# An antibody Fv against a Burkholderiaceae thioesterase domain-containing protein

Target sequence: MAEFPVPSPFIEHLGIRFVRAEHGESELALELAPSHLNTWQVMHGGLTMTLLDVALSLAGRSASPEASGLVTVEMKTTFMQPGHGTVRAFGRVLHRSTTMVYCEGEVRDAEDRLVAKAMGTFKYLRRLAVGREIHRQPGQPSD

Starting antibody: VH: QITLKESGPTLVKPTQTLTLTCTFSGFSLSTVVSEVSWIRQPPGKALEWLALIRFSDGTYNNPSLKSRLTVTKDTSKNQVVLTMTNMDPVDTATYYCARRGAFGALAYWGQGTLVTVSS VL: DIQMTQSPSSLSTSVGDRVTITCRASQGVDKELAWYQQKPGKAPKLLIYEGTKLHSGVASRFSGSGSGTDFTFTISSLQPEDVATYFCQQVYKPPYTFGQGTKLEIK

A model of the two together, with the target as the first chain:
């Protein structure tokens, strides 16, 4: 089983499966359980945003292996179709600088239908060397 | 609907470089997240995965052939191009391009093109 | 590289029979396993994805099971149009290797 680059109890609790993150691209998978659904029995919008935040963050992190982490500055999500069954999220880097990375991504269902898209801005974190240790958590943008 | 078509020479001499083009209809390489693979199949034999190119232009080549393979894309022509150097008669095969569907599997295939390598 | 071992390499059976083909990965591939049907002179056609899920438009007599390293493909009742070669493929990590194929024939 592929593992997240750094453990995240929240993401693991949701059942989100890591597929890959490399070269400014990422992919995640999720089989929707009843606890993932809203009152209309479709994928909860908050979960969709969480999945996209993780996908975009992993893509951004994979584009800068020297960076110790990143934080989400902003993300806009557009919901287009209901999510059901099994879904996948894809993230990719659009542009990066030394301190910032701009990503976009999407969620698709088993029939390749577009459930949602997002664009987000993330800030790379630098390791503080003097007088401190910085501890990292997987998929954690606030580091 | 999404379709893929391979084009290029059907006969190549040993040591020559093969260039094959995959042309896409029904989606845009410039705007749709996609991953395209090249696969070959010698007559009567198994499928062999050759290489991929991703939306980010990231590539992976089969390690057994990696120095011989180059995959590129031309989004303005909606095309993916395979280049394979130093062709040999053992490279005679039908060559396919295929697009990965959302769930990892190759859901969309071209019809294939037979490339014969002989003097 | 992940090696995919498919068994049997060929199979001859009767219309209406249950067909079983197995595929073993040399290391775990989770659910990232696909099954394809290839008829002579044609490109492969996707039948099963994620080890168990039927691709759109595929007949319900086809099914898949397994995860990790051991996968099974089943035709519940063989039809004449099912004469083909069947391939498994791991799509877990590149190179995305195929099994060697199973040629299915009718007696």

The target was a thioesterase domain-containing protein from Burkholderiaceae. The site lay mostly on strands and was rich in charged side chains, including R17, R20, E22, E25, E27, R88 and R92, along with the aromatic F90. The N-terminus and a loop carrying A110, E111 and D112 also formed part of it.

Antibody residues carry the prefix H: for the heavy chain or L: for the light chain and are numbered sequentially along each chain; target residues have no prefix. Every structure and binding outcome described here was computed, not measured. Each mutant was made from, and compared with, the best design so far.

## CDR-L2

The first mutant carried L:K53R, at a lysine that only grazed E31 and T86. Predicted binding was weaker, and the starting design was retained. The mutant could not be placed reliably on the target, so no contacts explained the loss. Arginine preserves the charge of lysine, but its broad, flat end group may have fitted less well.

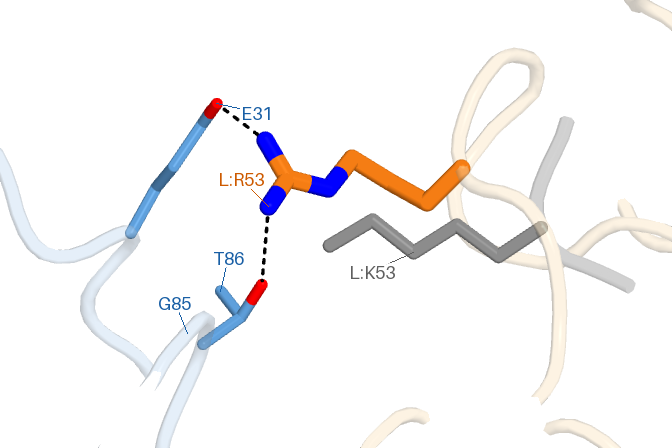
L:K53R is shown near E31, G85 and T86, with the old side chain gray, the new one orange and target residues blue. The close-ups each come from a single predicted structure, whose polar contacts are dashed; only those that persist from model to model count as bonds in the text.

Further along the loop, L:H55K replaced a histidine that had no lasting contact with the target. The modelled interaction got stronger, and the substitution was carried forward. The lysine just reached E111. Being longer than histidine and more consistently positive, it probably gained some attraction to this acidic loop.

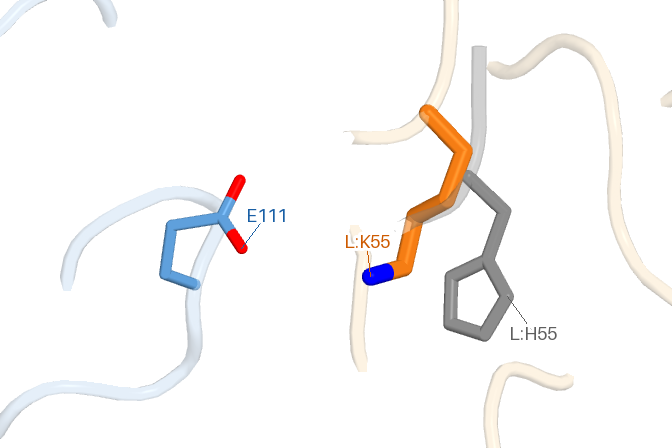
L:H55K is shown with target residue E111.

## The heavy-chain loops over the strands

The next mutant combined H:F55Q in CDR-H2 with H:R100Q in CDR-H3. The phenylalanine had rested against R92, while the arginine had formed a salt bridge with E27, close to the similarly charged R88. Predicted binding was far weaker, and neither substitution was kept. No dependable bound arrangement emerged. Glutamine supplies neither an aromatic face nor a charge, so either loss could have mattered, and this mutant could not separate them.

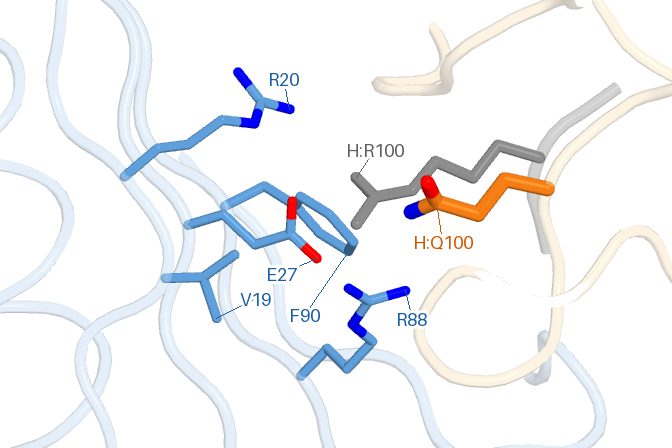
H:R100Q, one substitution of the pair, is shown with V19, R20, E27, R88 and F90.

In CDR-H3, H:G104P put proline in place of a glycine that made only glancing contact with R88. This was predicted to boost binding, and it joined L:H55K in the best design so far. The proline lay against R88, H:R100 gained contact with F90, and H:F55 made a backbone hydrogen bond to E25, although L:Y92 lost its packing against A2. Proline adds nonpolar surface and restricts the backbone, and either property might have helped seat the loop.

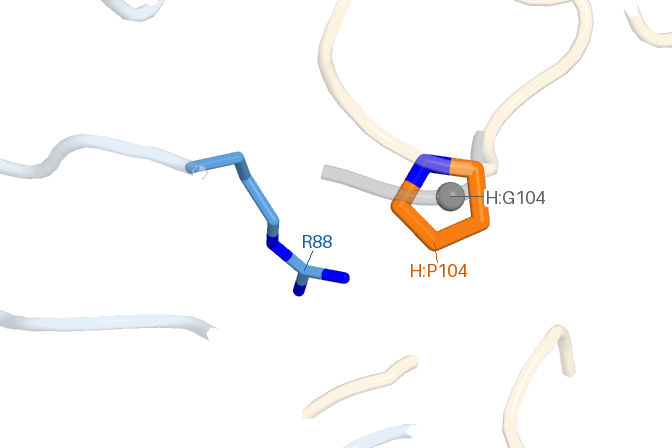
H:G104P is shown beside target residue R88.

H:A102W enlarged a CDR-H3 alanine that sat against R108 and hydrogen-bonded through its backbone to D112. The modelled interaction became much weaker, so alanine stayed. Tryptophan contacted R108 and D112, and L:K53 gained a hydrogen bond to T86, but H:R100 lost its packing against F90, as did H:F103 against T86 and V87. The bulky ring probably displaced its neighbours in the loop.

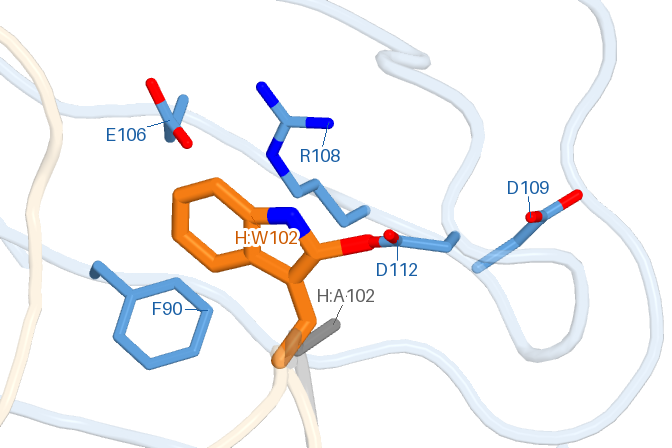
H:A102W is shown among F90, E106, R108, D109 and D112.

In CDR-H1, H:V33G removed a side chain that lay against F90 and E106. Predicted binding was stronger, and this mutant became the best design so far. The glycine scarcely reached F90. H:F55 gained packing against E25, but the backbone hydrogen bonds from H:F55 and H:S56 to E25 disappeared, as did a bond from L:Y92 to the backbone of M1. These contacts did not readily explain the gain. One possibility is that glycine let the loop adopt a shape that the branched valine had hindered.

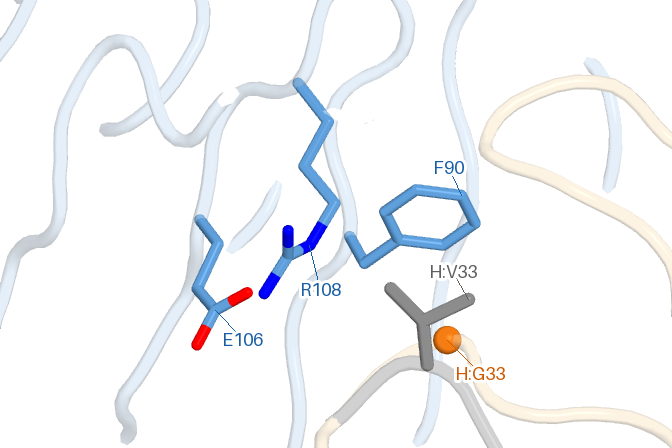
H:V33G is shown with F90, E106 and R108.

## CDR-H3 around R88

H:P104G restored the original glycine, taking away the proline ring that rested on R88. The reversal was predicted to diminish binding, and proline was retained. Glycine again made only faint contact with R88, while H:R100 lost its packing against F90 and H:F103 came away from T86 and V87. In this version of the loop, proline appeared to help position the surrounding residues.

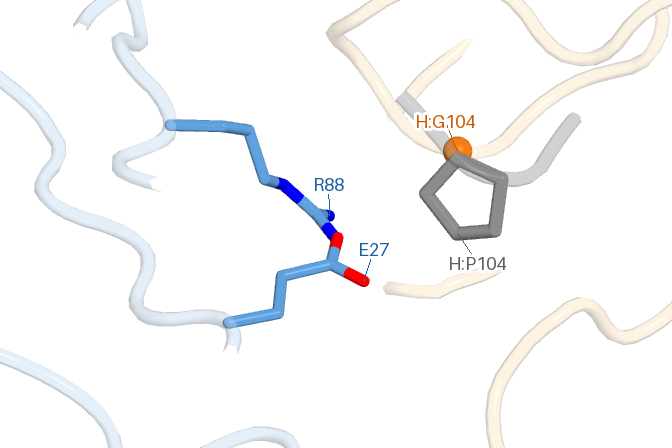
H:P104G is shown with E27 and R88.

H:A102Q placed a longer, polar side chain where alanine had contacted R108 and made its backbone hydrogen bond to D112. The modelled interaction got weaker, and the substitution was dropped. Glutamine hydrogen-bonded to the backbones of T86, R108 and D109 and lay against R88, R108, D109 and D112. Elsewhere, H:R54 gained a salt bridge with E25 and L:K53 a hydrogen bond to T86, but H:F103 lost its packing against T86, V87 and R88.

A longer list of contacts therefore did not make a better design. Like tryptophan, glutamine probably took up room that the loop needed to sit close to the strands.

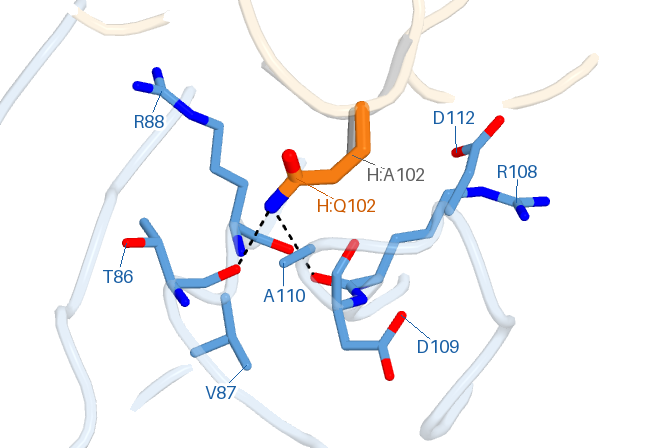
H:A102Q is shown with T86, V87, R88, R108, D109, A110 and D112.

H:F103V shrank the neighbouring phenylalanine, which spread across T86, V87, R88 and A110. Predicted binding was essentially unchanged, and the mutant was not adopted. Valine kept only the contact with A110, while H:R54 gained a salt bridge with E25 and L:Y92 a hydrogen bond to the backbone of M1. Either these gains compensated or the ring had contributed little. Lost phenylalanine contacts alone thus seemed an incomplete explanation for the results at H:102 and H:104.

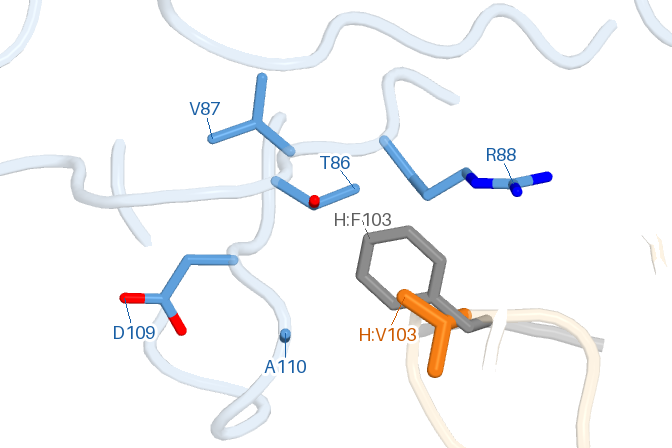
H:F103V is shown with T86, V87, R88, D109 and A110.

The following mutant paired H:F103T with H:P104G, replacing both the ring that covered T86, V87, R88 and A110 and the proline that rested on R88. Together they strengthened the modelled interaction, and both were carried forward. Threonine kept the A110 contact, and glycine only brushed R88. The backbones of H:T103 and H:A102 now hydrogen-bonded to R88, H:A102 replaced H:R100 against F90, and H:V32 gained contact with G105.

The loop seemed to have resettled, holding R88 through its backbone instead of through side-chain packing. Because H:P104G alone had weakened predicted binding, its effect may have depended on its neighbour. Threonine was never tried beside proline, however, so whether glycine helped or was merely tolerated remained unknown.

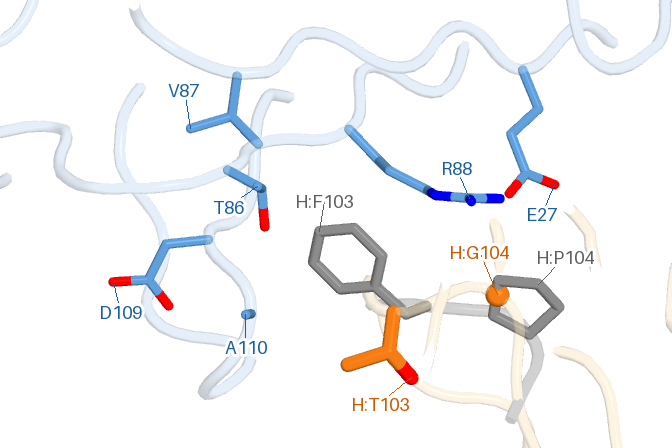
H:F103T and H:P104G are shown with E27, T86, V87, R88, D109 and A110.

## Contacts with the target's N-terminal region

H:S56A in CDR-H2 was combined with L:D30N in CDR-L1. The serine had hydrogen-bonded to E25, and the aspartate had touched M1 and formed a salt bridge with R17. Predicted binding stayed about level, so the best design so far was unchanged. Alanine lay against E25 and bonded to it through the backbone, whereas asparagine hardly reached R17. The lost salt bridge may have been dispensable because L:E32 and L:E50 also paired with R17, though opposing effects of the two substitutions could not be excluded.

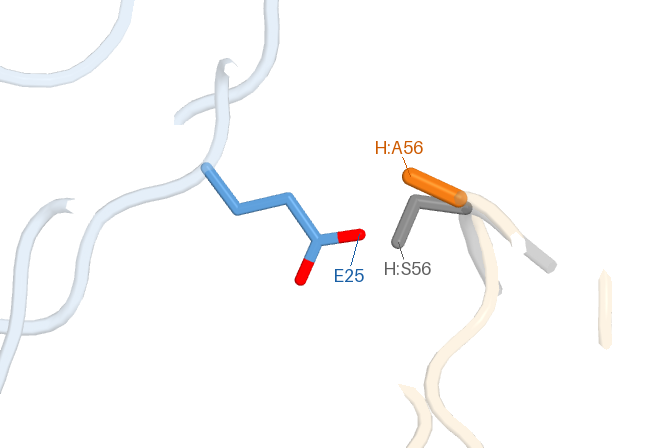
H:S56A, one substitution of the pair, is shown beside E25.

H:R100N replaced the CDR-H3 arginine that paired with E27 while lying near the positive R88. Predicted binding weakened, and arginine was kept. The shorter, neutral asparagine made no persistent contact with the target. This suggested that the salt bridge outweighed any repulsion from R88, a reading consistent with the earlier double mutant containing H:R100Q.

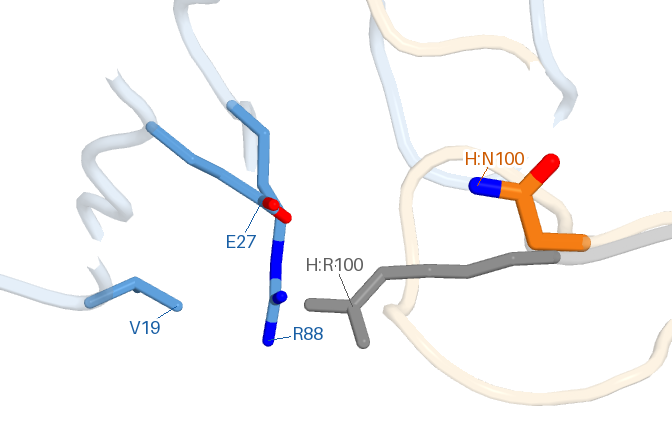
H:R100N is shown with V19, E27 and R88.

In CDR-L3, L:Y92W enlarged an aromatic residue that rested against A2. The modelled interaction was about as strong as before, and tyrosine remained. Tryptophan reached V19 as well as A2, but extra nonpolar contact here apparently offered little net benefit.

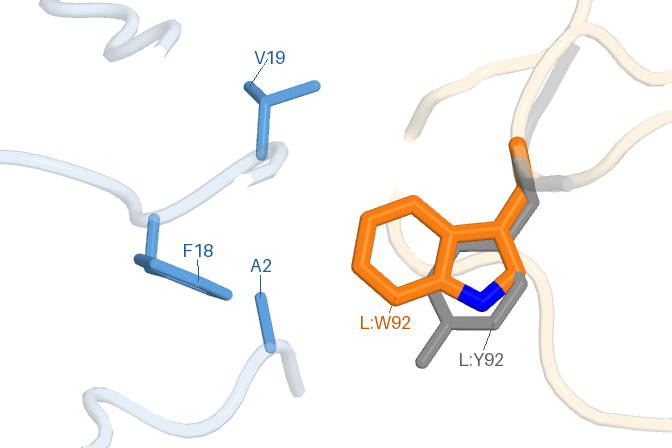
L:Y92W is shown with A2, F18 and V19.

H:F55R introduced a positive charge where the CDR-H2 phenylalanine lay against E25 and R92. It made little difference to predicted binding and was not retained. Arginine still packed against R92 despite their like charges. H:E35 gained a salt bridge with R20, and H:S56 gained packing and a backbone hydrogen bond with E25. Against this, the backbone bond from H:S30 to R92, the contact of H:V32 with G105 and the salt bridge from H:R99 to D112 were lost. The gains and losses plausibly cancelled.

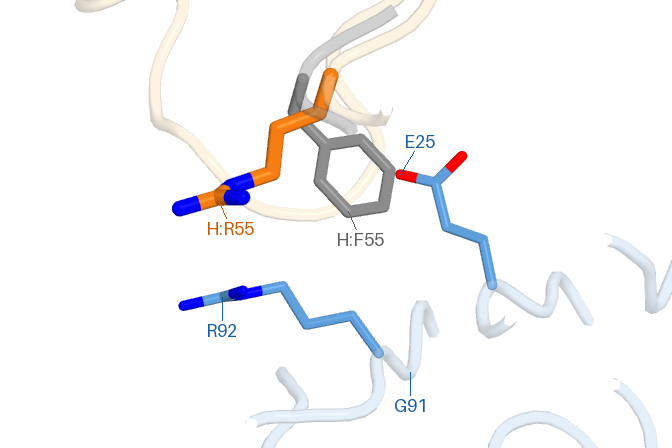
H:F55R is shown with E25, G91 and R92.

## The interface as a whole

The best design overall came from the H:F103T and H:P104G mutant. With H:104 back to glycine, it differed from the start by L:H55K, H:V33G and H:F103T. Its predicted binding was far stronger than that of the starting antibody, and its interface was modelled with confidence.

Final antibody: VH: QITLKESGPTLVKPTQTLTLTCTFSGFSLSTVGSEVSWIRQPPGKALEWLALIRFSDGTYNNPSLKSRLTVTKDTSKNQVVLTMTNMDPVDTATYYCARRGATGALAYWGQGTLVTVSS VL: DIQMTQSPSSLSTSVGDRVTITCRASQGVDKELAWYQQKPGKAPKLLIYEGTKLKSGVASRFSGSGSGTDFTFTISSLQPEDVATYFCQQVYKPPYTFGQGTKLEIK

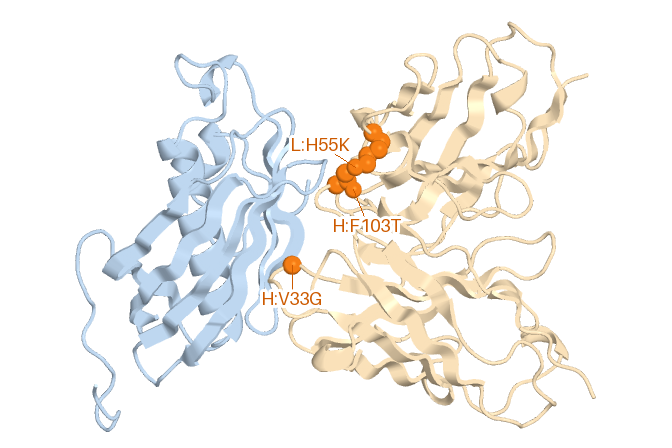
The final complex is shown with the target pale blue, the antibody pale orange and the side chains that differ from the start as orange spheres.

The predictions favored a compact CDR-H3 against R88 and F90. Alanine suited H:102, and threonine at H:103 worked with glycine at H:104, whereas proline was preferred beside phenylalanine. In CDR-H1, glycine was favored over valine at H:33, with H:V32 lying across F90, G91, R92, G105 and E106 in the final model.

Around this center, the models favored complementary charges: arginine at H:100 for E27, and lysine at L:55, which ultimately formed a salt bridge with E111. L:K53 paired with E31. The pairing of L:E32 and L:E50 with R17 and R88, H:R54 with E22 and H:R99 with D112 followed the same pattern, although these positions were never varied. L:92 tolerated tryptophan, H:55 tolerated arginine, and H:S56A with L:D30N was neutral as a pair. The changes to avoid, according to the predictions, were larger side chains at H:102, a shorter, neutral residue at H:100, and arginine at L:53.